# Interface Mutations in a Minibinder Against TusC

The target is the sulfurtransferase complex subunit TusC from Idiomarinaceae.

Target sequence: MTMKRIAILQCSAARDSATEALDIALALASFDYPVQLILSDEAVKSLLNQPSKRYAMLELLDAEPIAISSTNITDTTALPANIDTVIVSPQQLKHHLNQFDEVLQFS

Starting minibinder sequence: SLNEEIKKLAIRGFDFFFKLAETDESFRDFVYDVVKNGKEELRSIEGSKDPATQRRYRMFRDILESVIRKLGEFERRRGLQ

Predicted starting complex, target first:
């Protein structure tokens, strides 16, 4: 049986929104959903200033690398080395999202 | 332990999930899918003899039981409103 592929699209760096998105991504990964947390524009700030240690747990649960879709962050060198990330440019984001069965957006 | 941390985080994530489902119908429909798919996943690994899979089964079972209880509470609140 093939599980639905789930994108968790976080568009805001607001602390409550970021916490909800991360916790839902972790919950879905623990249920063996193919899930990817996607940080769009301002949301990338969640990884830049004392990020939660829980972001690294996504890799431990076999979630996809966290996708970074920002005009200001175009490679992973400025991001924490212990958090598995991949770059998906803003121009590619819509196409990238089409590969998922559900997109849950957090603003 | 790592498994207990994962359980706590997953349960917290589903709490937020049910909160969002109260005001967003697309989240509401997805909640039922999560429970349905969770039950199927639990059945698919139930009989495994692999020790790592059995630890994952027990963790997953505990999370799913919590989610099912919360879904029942969610449904009662909506039925009373």
């Amino acid at each position: 049986m093939t599980m639905k592929r789930i994108a968790i699209l976080q568009c805001s760096a607001a602390r409550d929104s970021a916490t909800e998105a991360l916790d839902i991504a972790l919950a879905l990964a623990s249920f063996d959903y193919p899930v990817q947390l996607i940080l769009s524009d301002e949301a990338v700030k969640s990884l830049l200033n004392q990020p939660s240690k829980r972001y690294a747990m996504l890799e431990l649960l076999d979630a996809e690398p966290i996708a970074i879709s920002s005009t200001n962050i175009t490679d992973t060198t400025a991001l924490p080395a212990n958090i598995d990330t991949v770059i998906v440019s803003p121009q590619q984001l819509k196409h990238h999202l089409n590969q998922f069965d559900e997109v849950l957006q957090f603003s | 332990s790592l498994n207990e941390e994962i359980k706590k985080l997953a349960i917290r994530g589903f709490d937020f999930f049910f909160k969002l489902a109260e005001t967003d119908e697309s989240f509401r429909d997805f909640v039922y899918d999560v429970v349905k798919n969770g039950k199927e996943e639990l059945r698919s690994i139930e009989g495994s003899k692999d020790p790592a899979t059995q630890r994952r089964y027990r963790m997953f079972r505990d999370i799913l039981e919590s989610v099912i209880r919360k879904l029942g509470e969610f449904e009662r609140r909506r039925g009373l409103q």

All structures and outcomes here come from computed predictions and their comparison, not from measurement.

## 1. L20I

L20I, in the binder's first helix, is a probable wash. Isoleucine keeps leucine's size and hydrophobicity but branches closer to the backbone. Neither version can be placed reliably on the target, so contacts offer no explanation. The starting design remains the parent, the best design so far and the basis for the next mutation.

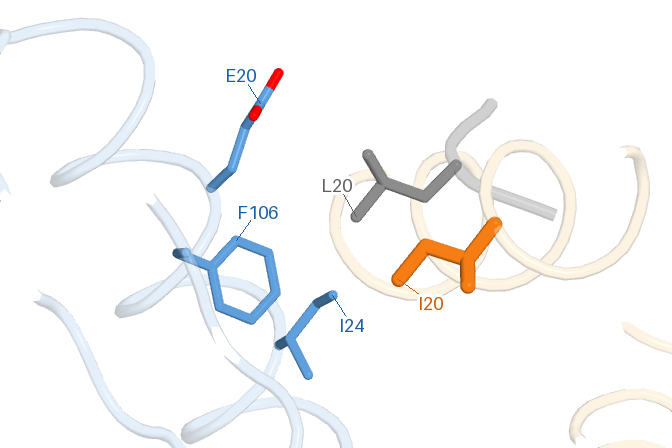
L20I, with the old side chain in gray, the new one in orange, and target Glu20, Ile24 and Phe106 in blue. In every panel, a dashed line is a polar contact in that particular model; the text counts only contacts that most of the models share.

## 2. I6Y

Modelling I6Y suggests poorer binding to the target. A compact aliphatic side chain on helix 1 becomes a larger ring bearing a hydroxyl. Bulk or polarity could be responsible, but both complexes are too uncertain to tell. The parent keeps Ile6.

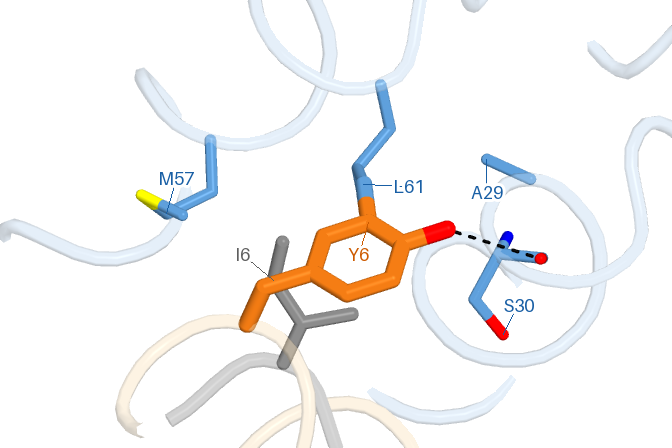
I6Y with target Ala29, Ser30, Met57 and Leu61.

## 3. R56L

With R56L, the binder is predicted to bind less strongly. Helix 3 loses a long, positively charged side chain capable of forming salt bridges. Without a dependable arrangement for either design, this round cannot identify a lost partner. Arg56 stays.

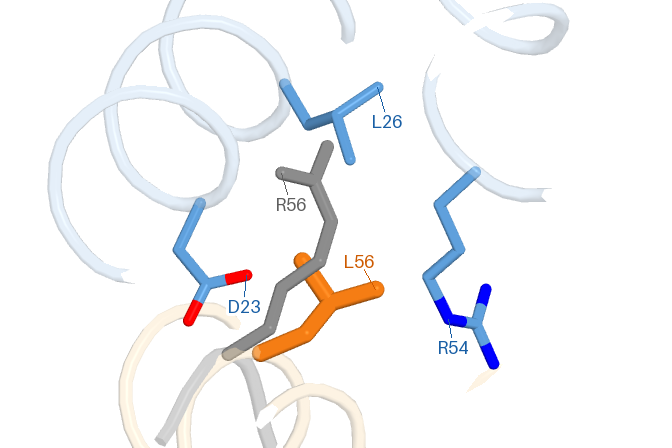
R56L with target Asp23, Leu26 and Arg54, the old binder superimposed on the new pose.

## 4. F17L

F17L is a probable improvement. The binder now takes a well-defined position on the target, with Leu17 on helix 1 just brushing target Ile24. So light a contact suggests that the benefit comes from removing an awkward ring while preserving hydrophobic character. This variant becomes the parent.

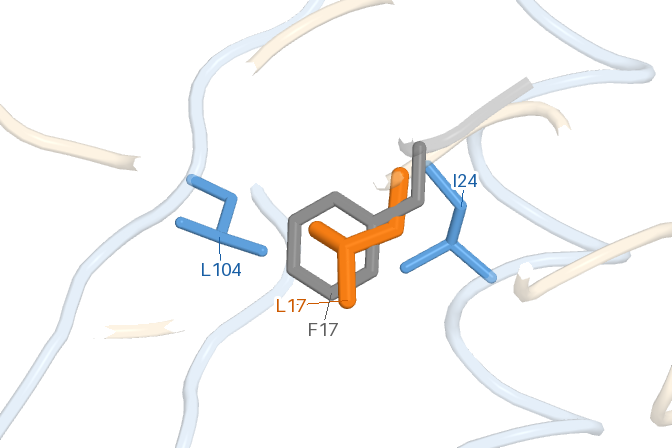
F17L with target Ile24 and Leu104.

## 5. K19R, F30I and N37Q

Modelling K19R, F30I and N37Q together suggests essentially unchanged binding. On helix 1, Arg19 gives up lysine's faint contact with target Glu20. On helix 2, Ile30 retains target Ile6 and Leu104 but loses Leu28 and Glu102. Binder Gln37 still meets target Met3 but lacks asparagine's hydrogen bond to target Tyr33, which instead bonds to and packs against binder Asp33. Gains and losses may cancel, and the parent is retained.

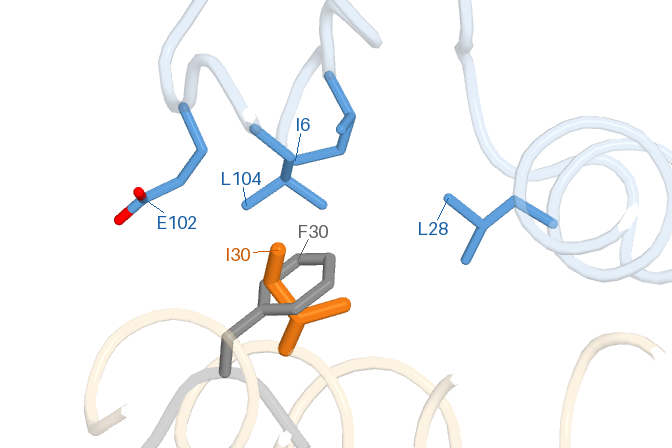
F30I with target Ile6, Leu28, Glu102 and Leu104.

## 6. L17E

With L17E, the binder is expected to bind far less strongly. Leu17 grazes target Ile24, whereas the glutamate variant has no reliable placement. A carboxylate is probably costly to strip of water in this nonpolar setting, so Leu17 stays.

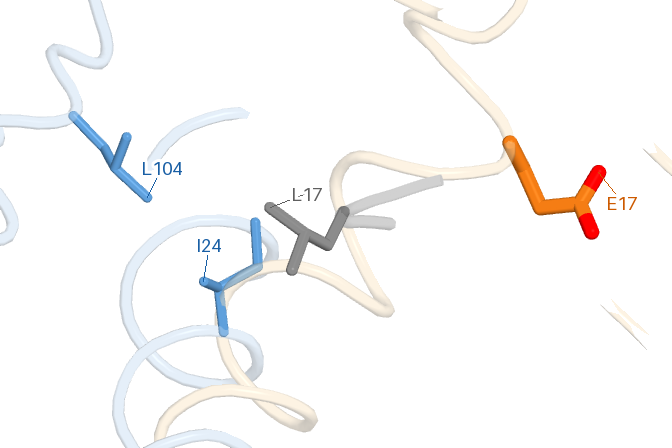
L17E with target Ile24 and Leu104, the variant superimposed on the parent's pose.

## 7. A10D

A10D is a probable impairment, and a large one. Ala10 on helix 1 lightly touches target Ala27 and Ser30; with aspartate, the binding arrangement becomes uncertain. The helix may approach too closely here to accommodate a larger, charged group. The mutation is discarded.

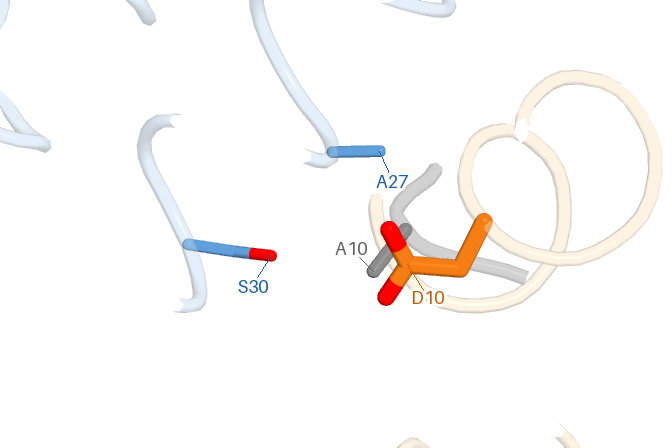
A10D with target Ala27 and Ser30.

## 8. F14Y, L20F and F27Q

Modelling F14Y, L20F and F27Q together suggests much poorer binding. In the parent, Phe14 rests on target Ala27 and Phe31, Leu20 on target Phe106, and Phe27, from helix 2, on target Leu104. The variant no longer docks convincingly. Added polarity at positions 14 and 27 or added bulk at 20 could disturb this hydrophobic packing, but the effects cannot be separated. None is kept.

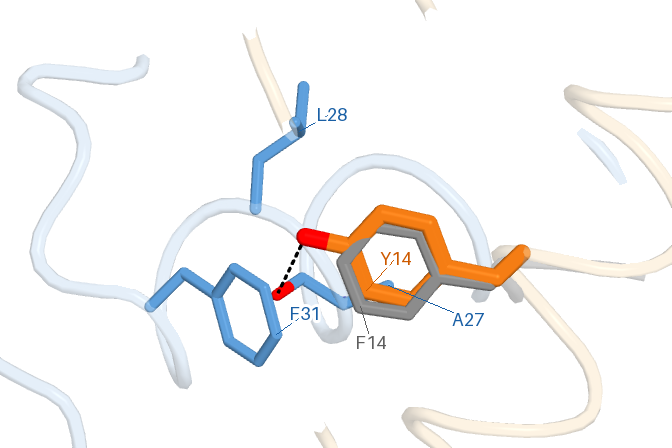
F14Y with target Ala27, Leu28 and Phe31.

## 9. G13R

With G13R, predicted binding is far weaker. Gly13 on helix 1 skims target Asp23, Ile24 and Ala27, and the arginine variant loses its defined placement. Although arginine could in principle pair with the aspartate, there is probably no room for it. Gly13 remains.

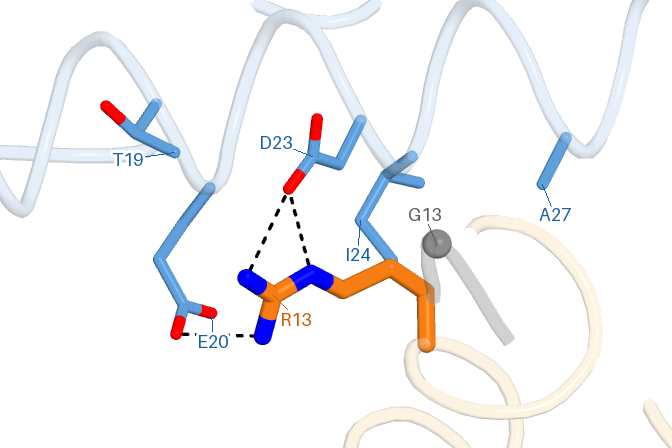
G13R with target Thr19, Glu20, Asp23, Ile24 and Ala27.

## 10. L9I, F16L and E40D

The combination of L9I, F16L and E40D is a probable wash. On helix 1, Ile9 keeps target Met57 and trades target Arg54 for Leu26. The smaller Leu16 holds target Glu20 and Ile24 but releases Thr19 and Asp23, while binder Arg12 gains contact with that aspartate. On helix 2, the shorter Asp40 no longer reaches target Met1 consistently. These conservative changes appear tolerated as a group, but the parent stands.

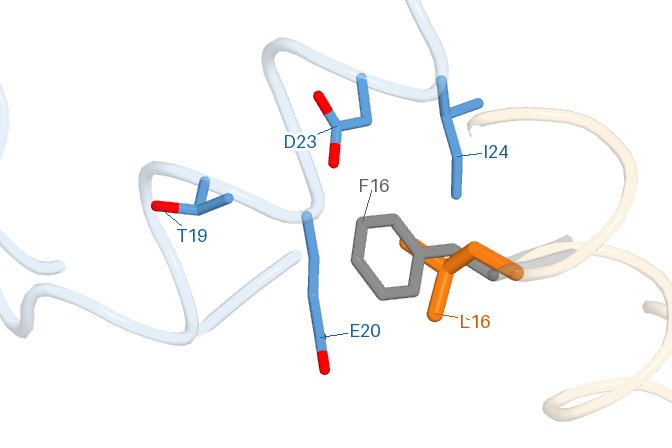
F16L with target Thr19, Glu20, Asp23 and Ile24.

## 11. V34G

Modelling V34G suggests poorer binding. Val34 on helix 2 lies against target Phe31 and Tyr33, and without it the complex is uncertain. Glycine removes that packing surface and may also loosen the helix. Val34 is retained.

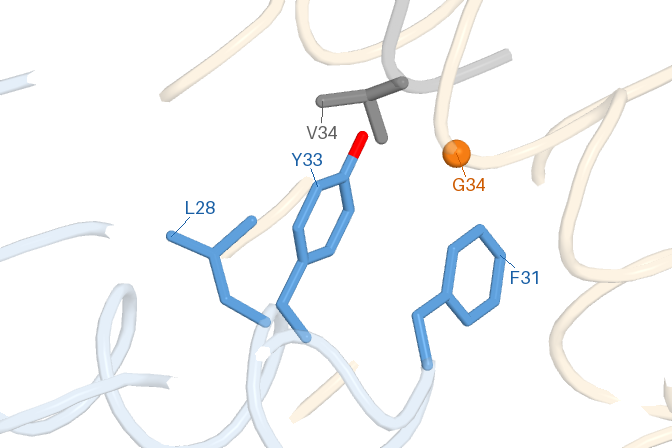
V34G with target Leu28, Phe31 and Tyr33.

## 12. A10V

With A10V, the binder is expected to bind less strongly. Alanine's light contact with target Ala27 and Ser30 gives way to an unresolved arrangement. Since uncharged valine also fares worse, though less severely than aspartate, limited space is a plausible common cause. Ala10 stays.

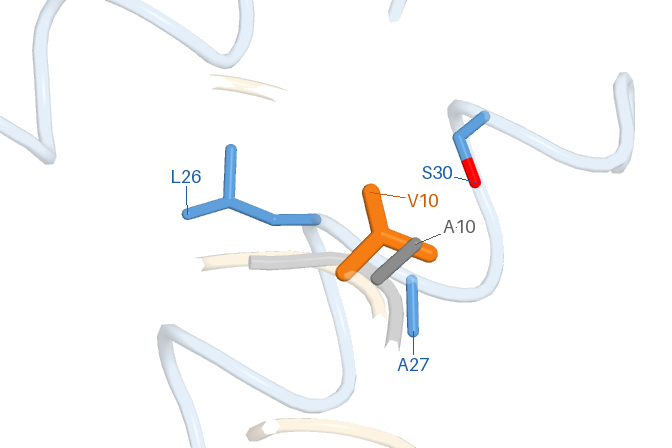
A10V with target Leu26, Ala27 and Ser30.

## 13. F60D

F60D is a probable impairment. Phe60 on helix 3 sits against target Phe31, while the aspartate variant cannot be positioned with confidence. A short, charged side chain is presumably a poor partner for that aromatic ring. The parent is unchanged.

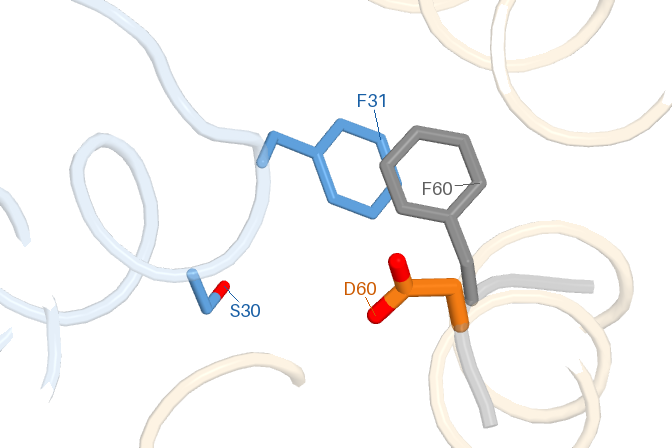
F60D with target Ser30 and Phe31.

## 14. F30I

Modelling F30I alone suggests much better binding. Ile30 retains target Ile6, Glu102 and Leu104 while giving up Leu28. Binder Leu17 now presses more fully on target Ile24, and binder Phe27 gains target Phe106. The smaller side chain may let these hydrophobic surfaces settle together, outweighing the loss of binder Asp33's salt bridge to target Lys4 and the approach of binder Asp29 to the similarly charged target Glu102.

This variant becomes the parent. The contrast with round 5 implies that K19R, N37Q or both masked the benefit there.

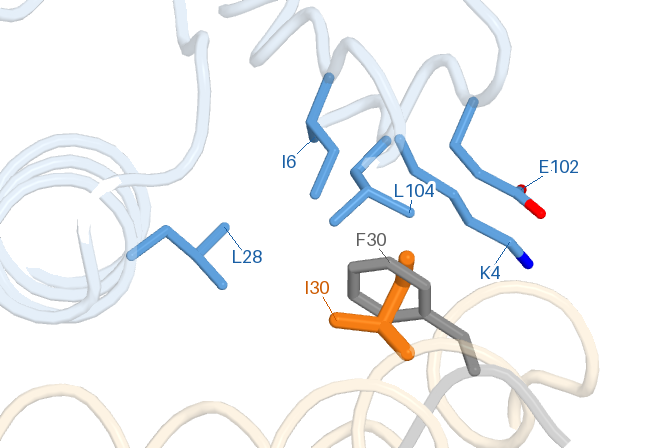
F30I with target Lys4, Ile6, Leu28, Glu102 and Leu104.

## 15. D24N, E41L and F60L

With D24N, E41L and F60L, the binder is predicted to bind more strongly. On helix 2, Glu41 lies near the negative charge of target Asp32, whereas Leu41 packs against target Phe31. Binder Leu60 preserves contact with that ring, although binder Val34 loses it. Position 24, in a binder loop, has no persistent target contact in either form. Exchanging repulsion for packing at position 41 is a plausible explanation, but no variant isolates it. All three mutations enter the parent.

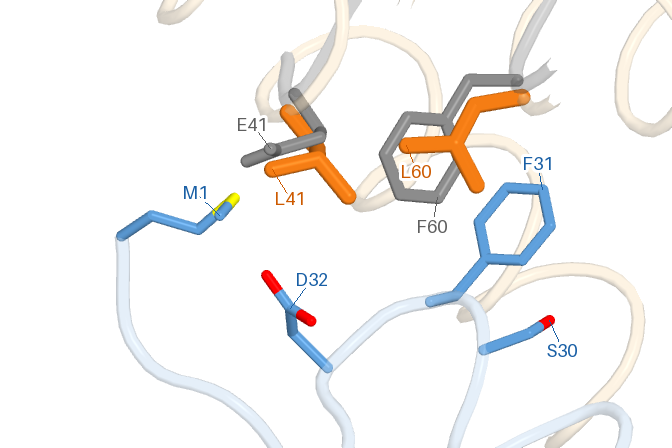
F60L and E41L with target Met1, Ser30, Phe31 and Asp32.

## 16. L20I

L20I on this parent is a probable impairment. Leu20 meets target Phe106, but Ile20 meets target Leu104 instead. Binder Phe27 also loses target Phe106 and binder Asp33 loses target Lys4, while binder Val34 regains target Phe31. Reduced packing around Phe106 may explain the cost. The same mutation perhaps seems neutral in round 1 because that parent has no settled interface to disturb. Leu20 stays.

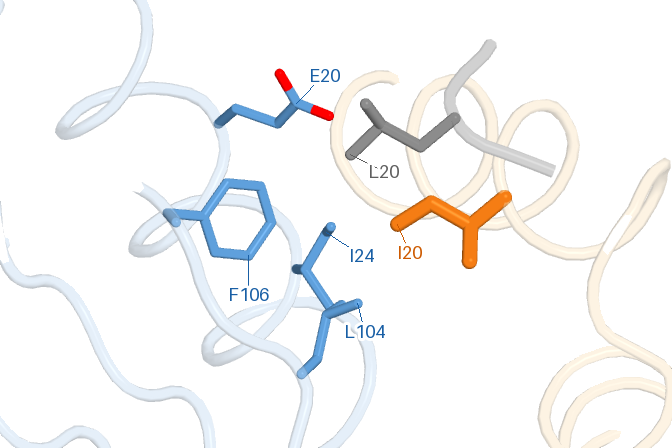
L20I with target Glu20, Ile24, Leu104 and Phe106.

## 17. F14W

Modelling F14W suggests much poorer binding. Trp14 keeps phenylalanine's contact with target Phe31 but loses target Ala27, and binder Leu2 separates from target Leu60. New packing of binder Val34 on target Phe31 and binder Asn37 on target Tyr33 does not compensate. The larger ring may displace helix 1, and Phe14 is retained.

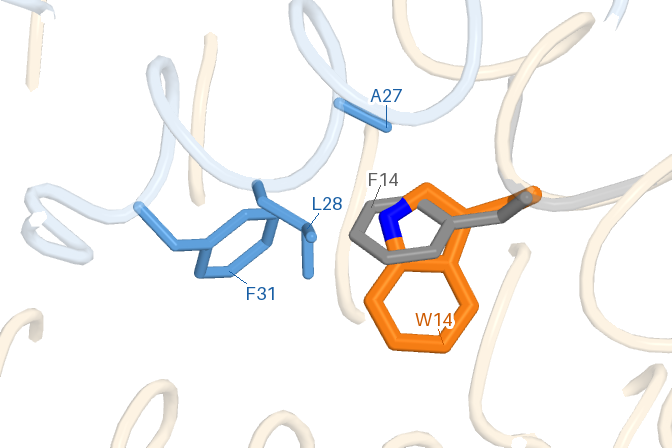
F14W with target Ala27, Leu28 and Phe31.

## What the predictions favor

The best design is the round 15 variant, which carries F17L, D24N, F30I, E41L and F60L and is predicted to bind far better than the start.

Final sequence: SLNEEIKKLAIRGFDFLFKLAETNESFRDIVYDVVKNGKELLRSIEGSKDPATQRRYRMLRDILESVIRKLGEFERRRGLQ

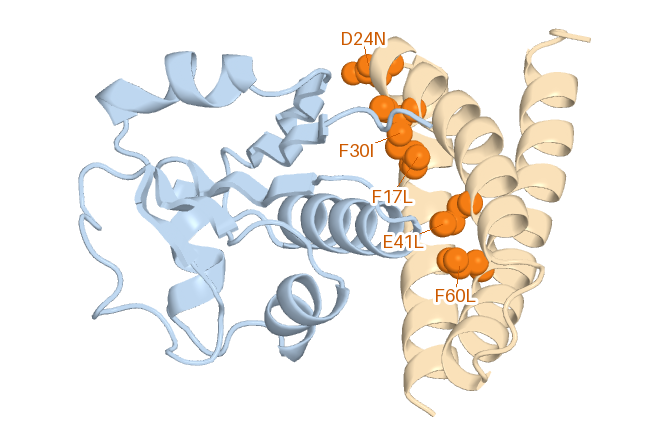
The final complex, with the target in pale blue, the binder in pale orange and side chains that differ from the start as orange spheres.

The predictions favor a closely fitted hydrophobic face. Binder Phe14, Leu41, Leu60, Ile63 and Leu64 surround target Phe31. Binder Leu20, Phe27 and Ile30 cover the target's strand residues Ile6, Leu104 and Phe106. Along helix 1, Phe16 and Leu17 meet target Ile24, while binder Leu2, Ile6 and Leu9 meet target Leu60, Leu61 and Met57, respectively.

Polar contacts complement this face. Binder Arg12, Lys19 and Arg56 form modelled salt bridges with target Asp23, Glu20 and Asp32, respectively, and binder Asp33, Val34 and Asn37 engage target Tyr33. Most of these contacts are not tested individually.

Fit appears to matter more than bulk. The predictions prefer leucine at binder position 17 and isoleucine at 30 over phenylalanine, along with alanine at 10, glycine at 13, phenylalanine at 14, leucine at 20 and valine at 34. They disfavor enlarging positions 10, 13 or 14, removing the side chain at 34, and placing acidic residues against the nonpolar surfaces at 17 or 60.